Designing a minibinder against an Lrp/AsnC family regulator

The surface that this binder covers combines an exposed strand edge with a neighbouring helix rich in acidic side chains. It belongs to an Lrp/AsnC family transcriptional regulator from Dasania.

Target sequence: MTGTDELDRKIIDLLTTNSRESITQLAAALGVSRATVQERIRRLEKSRVIQSYTININPDYQRNLVSAHAMIAVDPKRNREVCNQLKKIPAIKSLYSVNGDYDVIAMLQEPTTEELDVQLEEIGCMEGVTRTSTLILLSKLL

Starting binder, 72 residues: GSPVILRARARDGRELELRIRDFERNGRSFVSVRIYDLDRGGALRYDIIADRRDRPAVLREARAAFRRLARR

Co-folded model of the target and the binder:
């Protein structure tokens, strides 16, 4: 990552573990001044090395969604078109180009099994999609 | 067409249903194979949708998955 040094990487590592660490705590841990930490964080944010801060919510607290990983095989001549259409689907939370017998892997979330079933069929029938294989995520282990 | 339905009881007592459906959509021919866990409100455990030309391979894979789920 061009433009970041070892101190920047250490700041990122500490914030990745606990983003509520104070400037004072970070400075103490890293052996530098608070002003140095503040300036480095501002630069990381301005350069978008740090894009955002977010939270992880305990699944027991929130309504459970039905999650799936769909592996999608695509006609090579229509790959760009298919990927552009997949990006428009709100239920798809992540989308990766992959190697192997499939070309794309999508992480889907829907409120119900019925909605997931419909979405999987829509994807499977999409022009340029030659095959889908979907695994339902049962429990989050980590 | 009419789906083909196979049912089995897994070793852990769950009743599983393998459903094979052949269908047409927008001039294309498909095969869909799904496995449901009937004891958990019909929760989907397996899903493949493919061009019907691939039906033999799809069924072979789906039957293997069905046997694996039933052995649990």
């Amino acid at each position: 990552m061009t433009g970041t040094d070892e101190l920047d990487r250490k700041i990122i590592d500490l914030l990745t573990t606990n983003s509520r660490e104070s400037i004072t705590q970070l400075a103490a841990a890293l052996g530098v001044s608070r002003a140095t930490v503040q300036e480095r964080i501002r630069r990381l944010e301005k350069s978008r090395v740090i894009q955002s801060y977010t939270i992880n919510i305990n699944p027991d607290y929130q309504r459970n969604l039905v999650s799936a990983h769909a592996m999608i095989a695509v006609d090579p001549k229509r790959n760009r078109e298919v990927c552009n259409q997949l990006k428009k689907i709100p239920a798809i939370k992540s989308l990766y180009s992959v190697n192997g017998d499939y070309d794309v892997i999508a992480m889907l979330q829907e409120p119900t099994t019925e909605e997931l079933d419909v979405q999987l069929e829509e994807i499977g029938c999409m022009e340029g999609v030659t095959r889908t294989s979907t695994l339902i995520l049962l429990s989050k282990l980590l | 067409g009419s789906p083909v339905i196979l049912r089995a009881r897994a070793r852990d007592g769950r009743e599983l249903e393998l459903r094979i459906r052949d269908f047409e959509r927008n001039g294309r021919s498909f095969v869909s194979v799904r496995i449901y866990d009937l004891d958990r409100g019909g929760a989907l455990r397996y899903d493949i949708i493919a061009d019907r030309r691939d039906r033999p391979a799809v069924l072979r894979e789906a039957r293997a998955a069905f046997r694996r789920l039933a052995r649990r």

Every structure and outcome here is computed by a predictive model, and none comes from a binding experiment.

At the start, the binder's fourth strand pairs with the target backbone at T132 and T134. Binder arginines R21, R25 and R34 meet the acidic helix, while binder F23 and F30 rest against target C125. Each trial makes replacements in the current lead, the best design so far, and is compared with it.

Trial 1. Problem: What does R28G, in the binder's third strand, do? Solution: It is predicted to be harmful. Arginine hydrogen-bonds to the backbone of target M126 and V129, whereas glycine has no side chain to reach them. Binder R45 also loses touch with target L138.

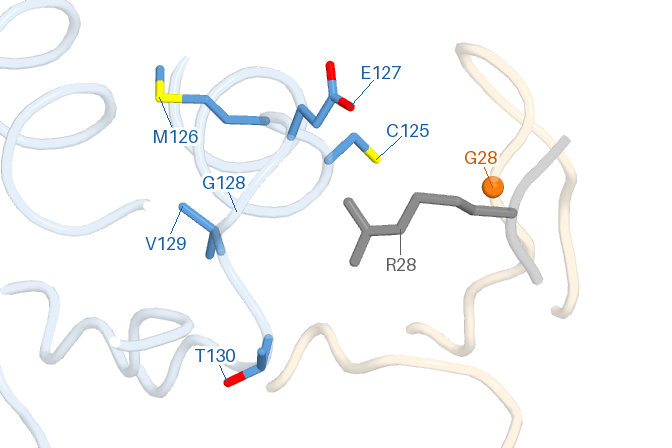
R28G near target M126 and V129, with the old side chain in gray, the new residue in orange and target residues in blue. These views use one predicted model apiece and draw its polar contacts as dashes; the description keeps to bonds found in a majority of the models.

Trial 2. Problem: How does R28N fare at the same position? Solution: It is predicted to bind worse. Asparagine hydrogen-bonds to target E127 but gives up arginine's bonds to the backbone. Both results suggest that arginine's reach matters, and R28 stays.

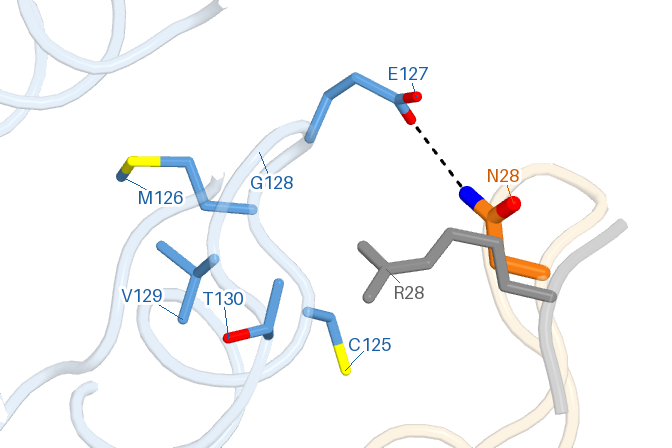
R28N beside target M126, E127 and V129.

Trial 3. Problem: What follows from I49Q in the fourth strand together with A70L in the binder's helix? Solution: Predicted affinity is higher, and this becomes the current lead. Glutamine keeps isoleucine's contacts with target E121, G124 and T132, and its amide adds a hydrogen bond to the E121 backbone. Binder position 70 has no lasting contact before or after, so I49Q is the likelier cause, although the trial does not isolate it.

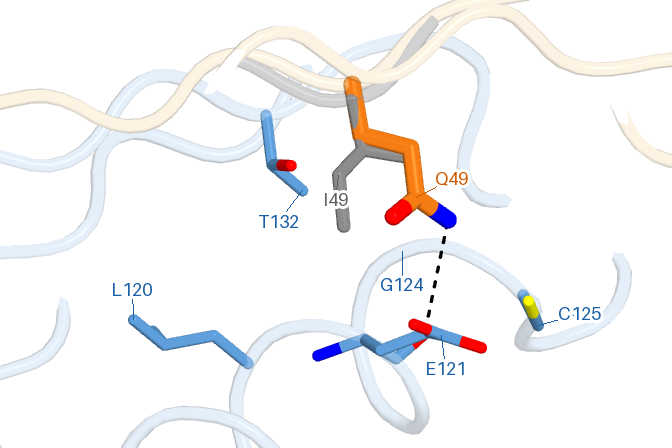
I49Q among target E121, G124 and T132.

Trial 4. Problem: What happens with R25S in the second strand and A50Y in the fourth? Solution: The pair is a predicted loss and is dropped. Serine forfeits arginine's salt bridge, now with target E121, and only grazes C125. At binder position 50, packing against target R131 gives way to a backbone hydrogen bond with T130. Either replacement could be responsible.

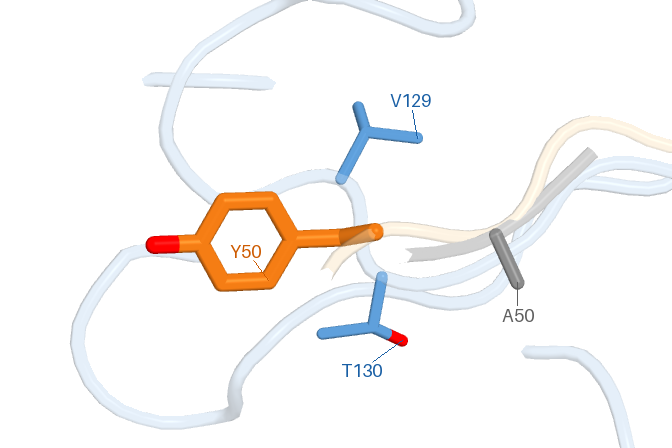
A50Y near target V129 and T130, with the old binder laid onto the new pose.

Trial 5. Problem: What about A50G alone? Solution: The result is expected to be a stronger binder and becomes the current lead. Glycine gives up alanine's packing against target R131, but further along the strand, binder R45 gains a backbone bond to target I136 and binder Y46 a hydrogen bond to target S133. Although some other contacts fade, glycine may let the paired strands settle together more fully.

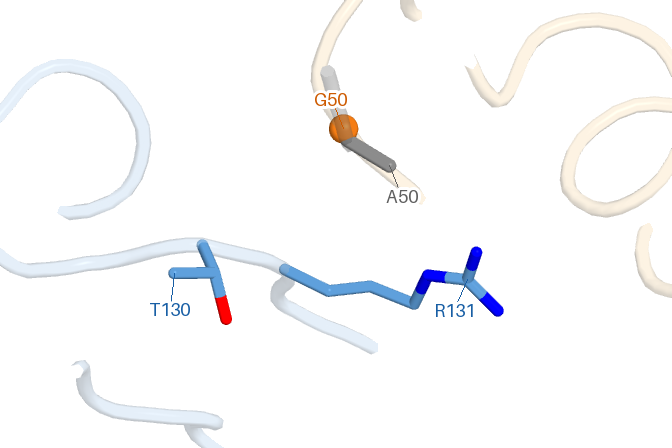
A50G beside target T130 and R131.

Trial 6. Problem: Does D51P, next along the fourth strand, change anything? Solution: Predicted affinity is about the same, so D51 stays. Aspartate and proline alike only brush target T130, which suggests that little depends on this side chain.

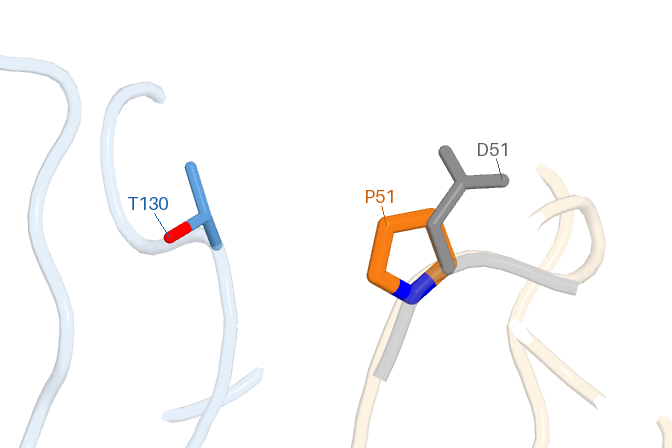
D51P near target T130.

Trial 7. Problem: What does R25S do by itself? Solution: It is expected to give a weaker binder. Short, neutral serine cannot reproduce arginine's salt bridge with target E121 or its packing against C125. R25 stays, and its removal plausibly contributes to the outcome of trial 4.

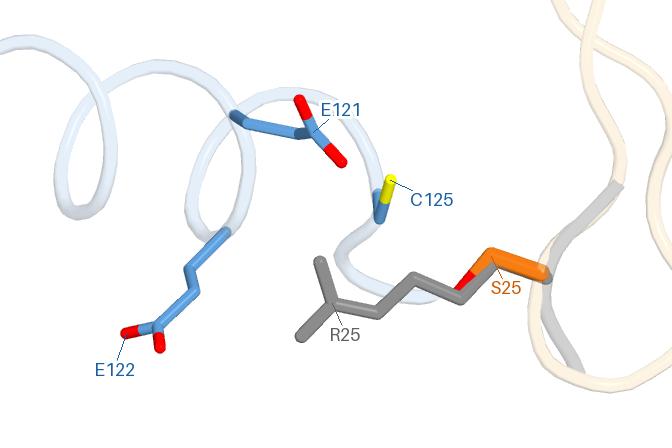
R25S facing target E121, E122 and C125.

Trial 8. Problem: What comes of reversing a charge in the fourth strand with D47R? Solution: It is predicted to be helpful and joins the current lead. The backbone bond to target T134 and the packing against L120 persist, while arginine adds salt bridges to target D117 and E121. A positive charge probably suits this acidic helix better than a negative one.

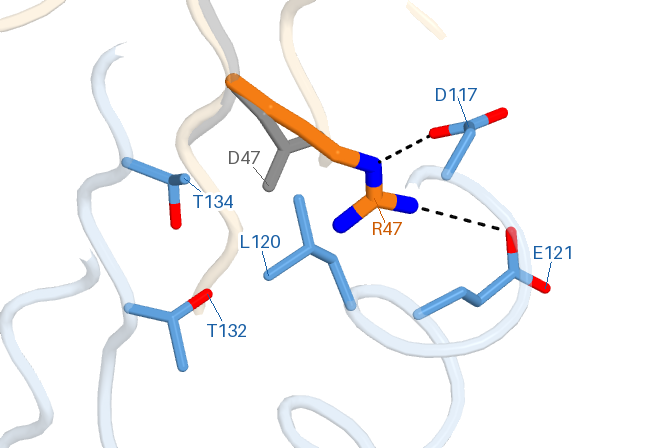
D47R with target D117, L120, E121 and T134.

Trial 9. Problem: How does the design respond to I20L in the second strand plus A57E in the helix? Solution: It is predicted to bind about as well, and neither replacement is kept. Binder position 20 makes no stable contact either way. The new glutamate lies against target R131, but binder E61 loses its salt bridge to that residue, so the effects may cancel.

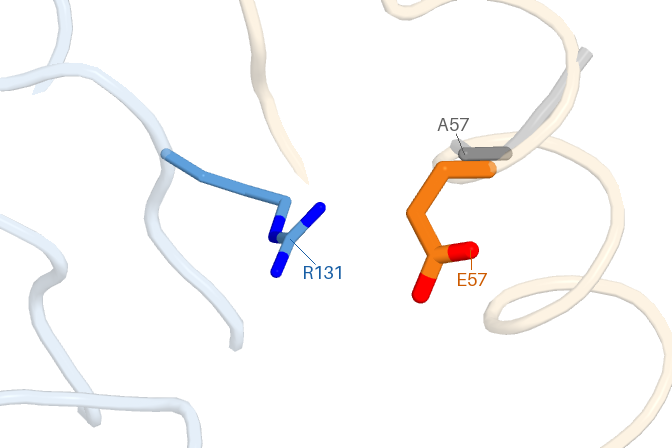
A57E beside target R131.

Trial 10. Problem: What is the effect of D12S, in a binder loop? Solution: It is predicted to be harmless but brings no gain, so D12 remains. Neither aspartate nor serine engages the target steadily.

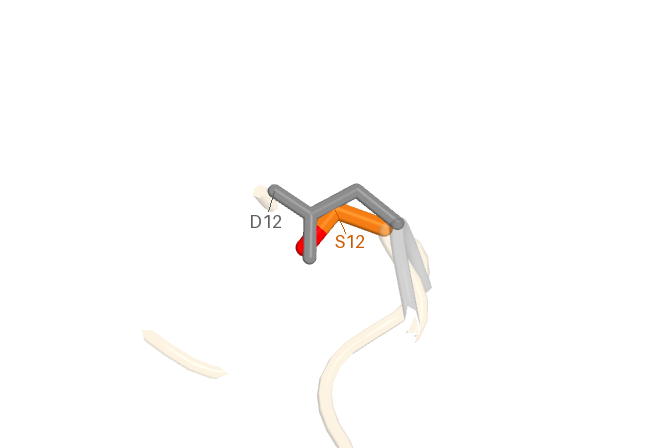
D12S, with no target residue close enough to draw.

Trial 11. Problem: Does R60A, in the binder's helix, matter? Solution: Predicted binding is essentially unchanged, and the current lead stands. Unlike R25 and R28, this binder arginine has no persistent target contact to lose, and alanine adds none.

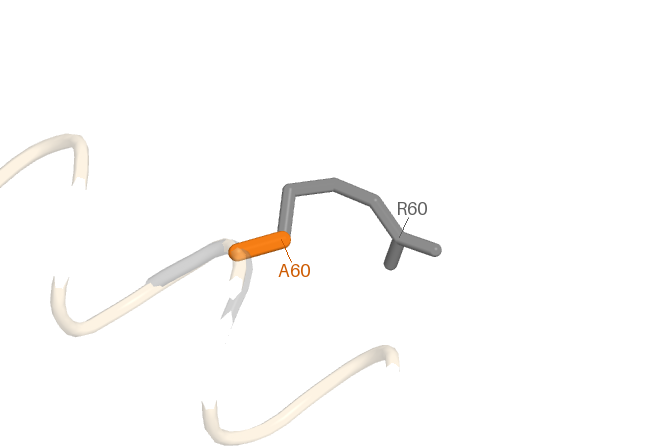
R60A, with no target residue within drawing range.

Trial 12. Problem: What results from R21M in the second strand with L44V in the fourth? Solution: Predicted affinity is lower, and both are discarded. Uncharged methionine loses the salt bridge to target E121, while valine, like leucine, rests on target I136. The lost charge pair is the more obvious suspect, but the smaller valine cannot be cleared.

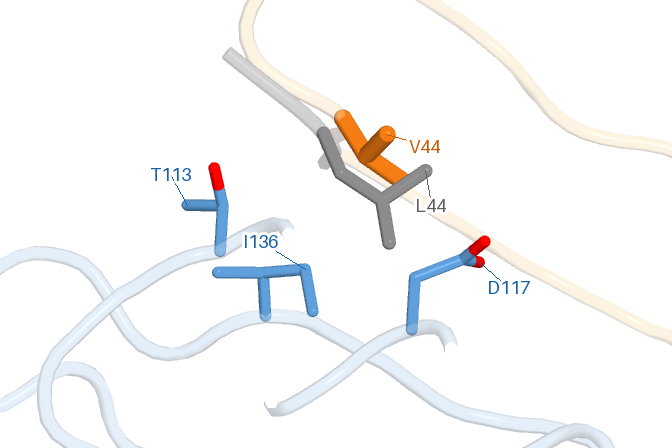
L44V near target T113, D117 and I136.

Trial 13. Problem: How do G50N in the fourth strand and A57Y in the helix fare together? Solution: The design is predicted to bind worse and is set aside. Asparagine leans on target R131 while binder I48 loses that contact. Tyrosine only skims target Y102 and R131, and binder E61 loses its hydrogen bond to Y102. Added bulk at either position may displace useful neighbours.

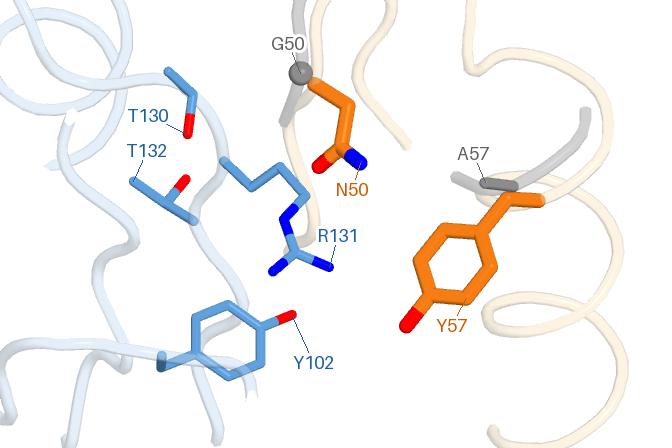
G50N and A57Y around target Y102, T130 and R131.

Trial 14. Problem: What about R45W with G50T, both in the fourth strand? Solution: The combination is a predicted loss, leaving the current lead in place. Tryptophan preserves arginine's contacts with target I136 and L138. Threonine bonds to the target T130 backbone and touches R131, but binder I48 again loses R131 and binder Y46 loses target T134. The repetition hints that a side chain at position 50 disturbs the strand, though G50T is not tested alone.

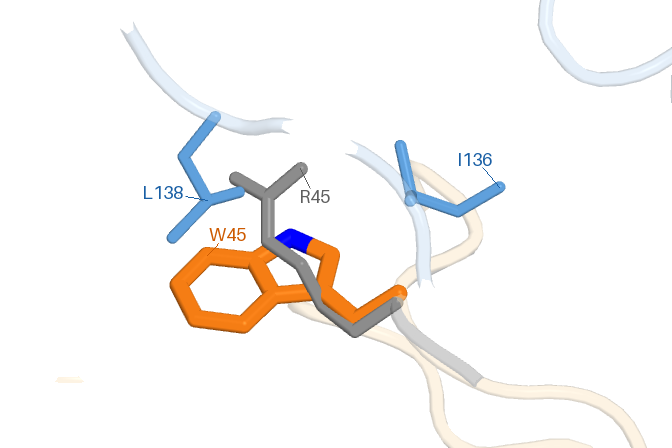
R45W beside target I136 and L138.

Trial 15. Problem: What does R68A, late in the binder's helix, do? Solution: It is predicted to be neutral and is not adopted. Neither residue holds a contact with the target. Binder R25 picks up a salt bridge to target E122, without evident benefit.

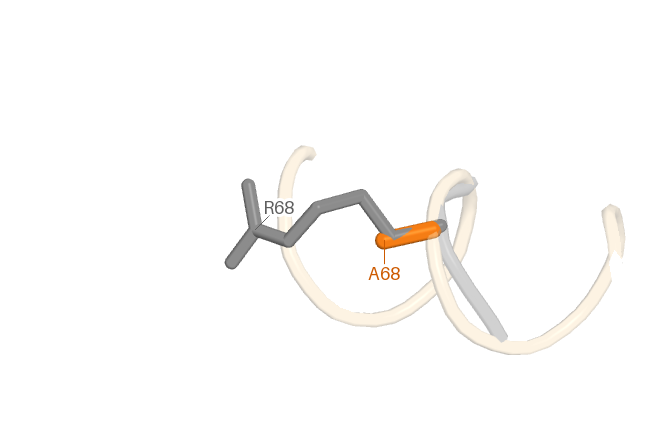
R68A, with no target residue near enough to appear.

Trial 16. Problem: How does I48Q, in the fourth strand, turn out? Solution: It is predicted to be harmful, so I48 stays. Isoleucine packs against target R131 and S133; glutamine keeps the S133 contact and hydrogen-bonds to R131 instead. Meanwhile, binder Y46 and E61 lose their hydrogen bonds to S133, suggesting that the branched, nonpolar side chain helps organize this patch.

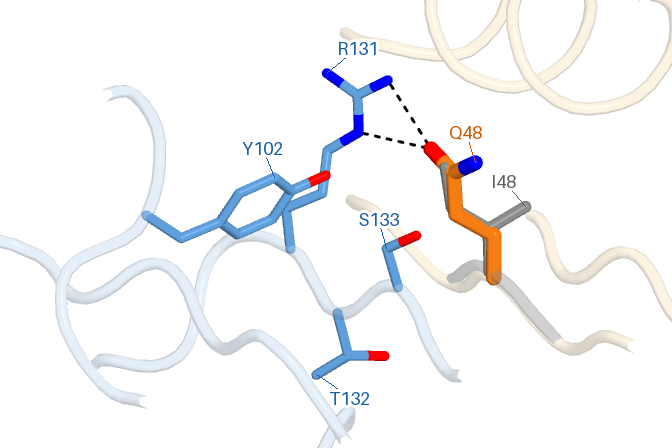
I48Q among target Y102, R131 and S133.

The best design overall comes from trial 8 and carries I49Q, A70L, A50G and D47R. It is predicted to bind far better than the starting design, and its interface is modelled with confidence.

Final sequence: GSPVILRARARDGRELELRIRDFERNGRSFVSVRIYDLDRGGALRYRIQGDRRDRPAVLREARAAFRRLLRR

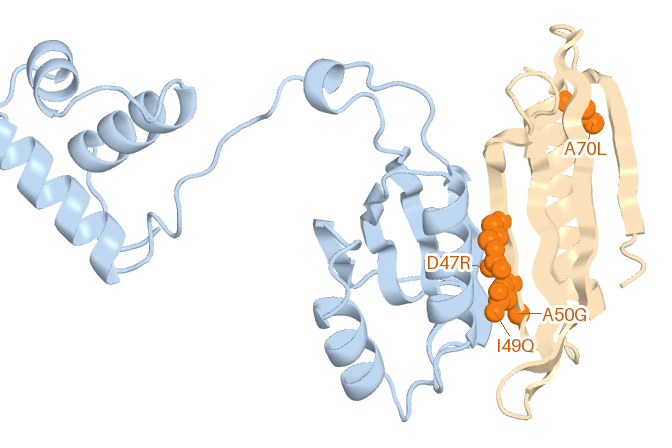
The final complex, with the target pale blue, the binder pale orange and side chains that differ from the start as orange spheres.

What does this target want from a binder? The predictions favor a strand whose positions 45, 47 and 49 pair with the backbone of target I136, T134 and T132. Along that strand they favor isoleucine at 48, glycine at 50 and probably glutamine at 49. They also favor long, positive side chains: binder R25, R47 and probably R21 against the acidic helix, and R28 reaching the backbone around target M126. Binder F23, F30, R34, Y46 and E61 contribute modelled contacts too, but are never varied.

The predictions argue against shortening R25 or R28, placing an acid at 47, putting polar glutamine at 48 or adding bulk at 50. Single replacements away from the interface make little predicted difference.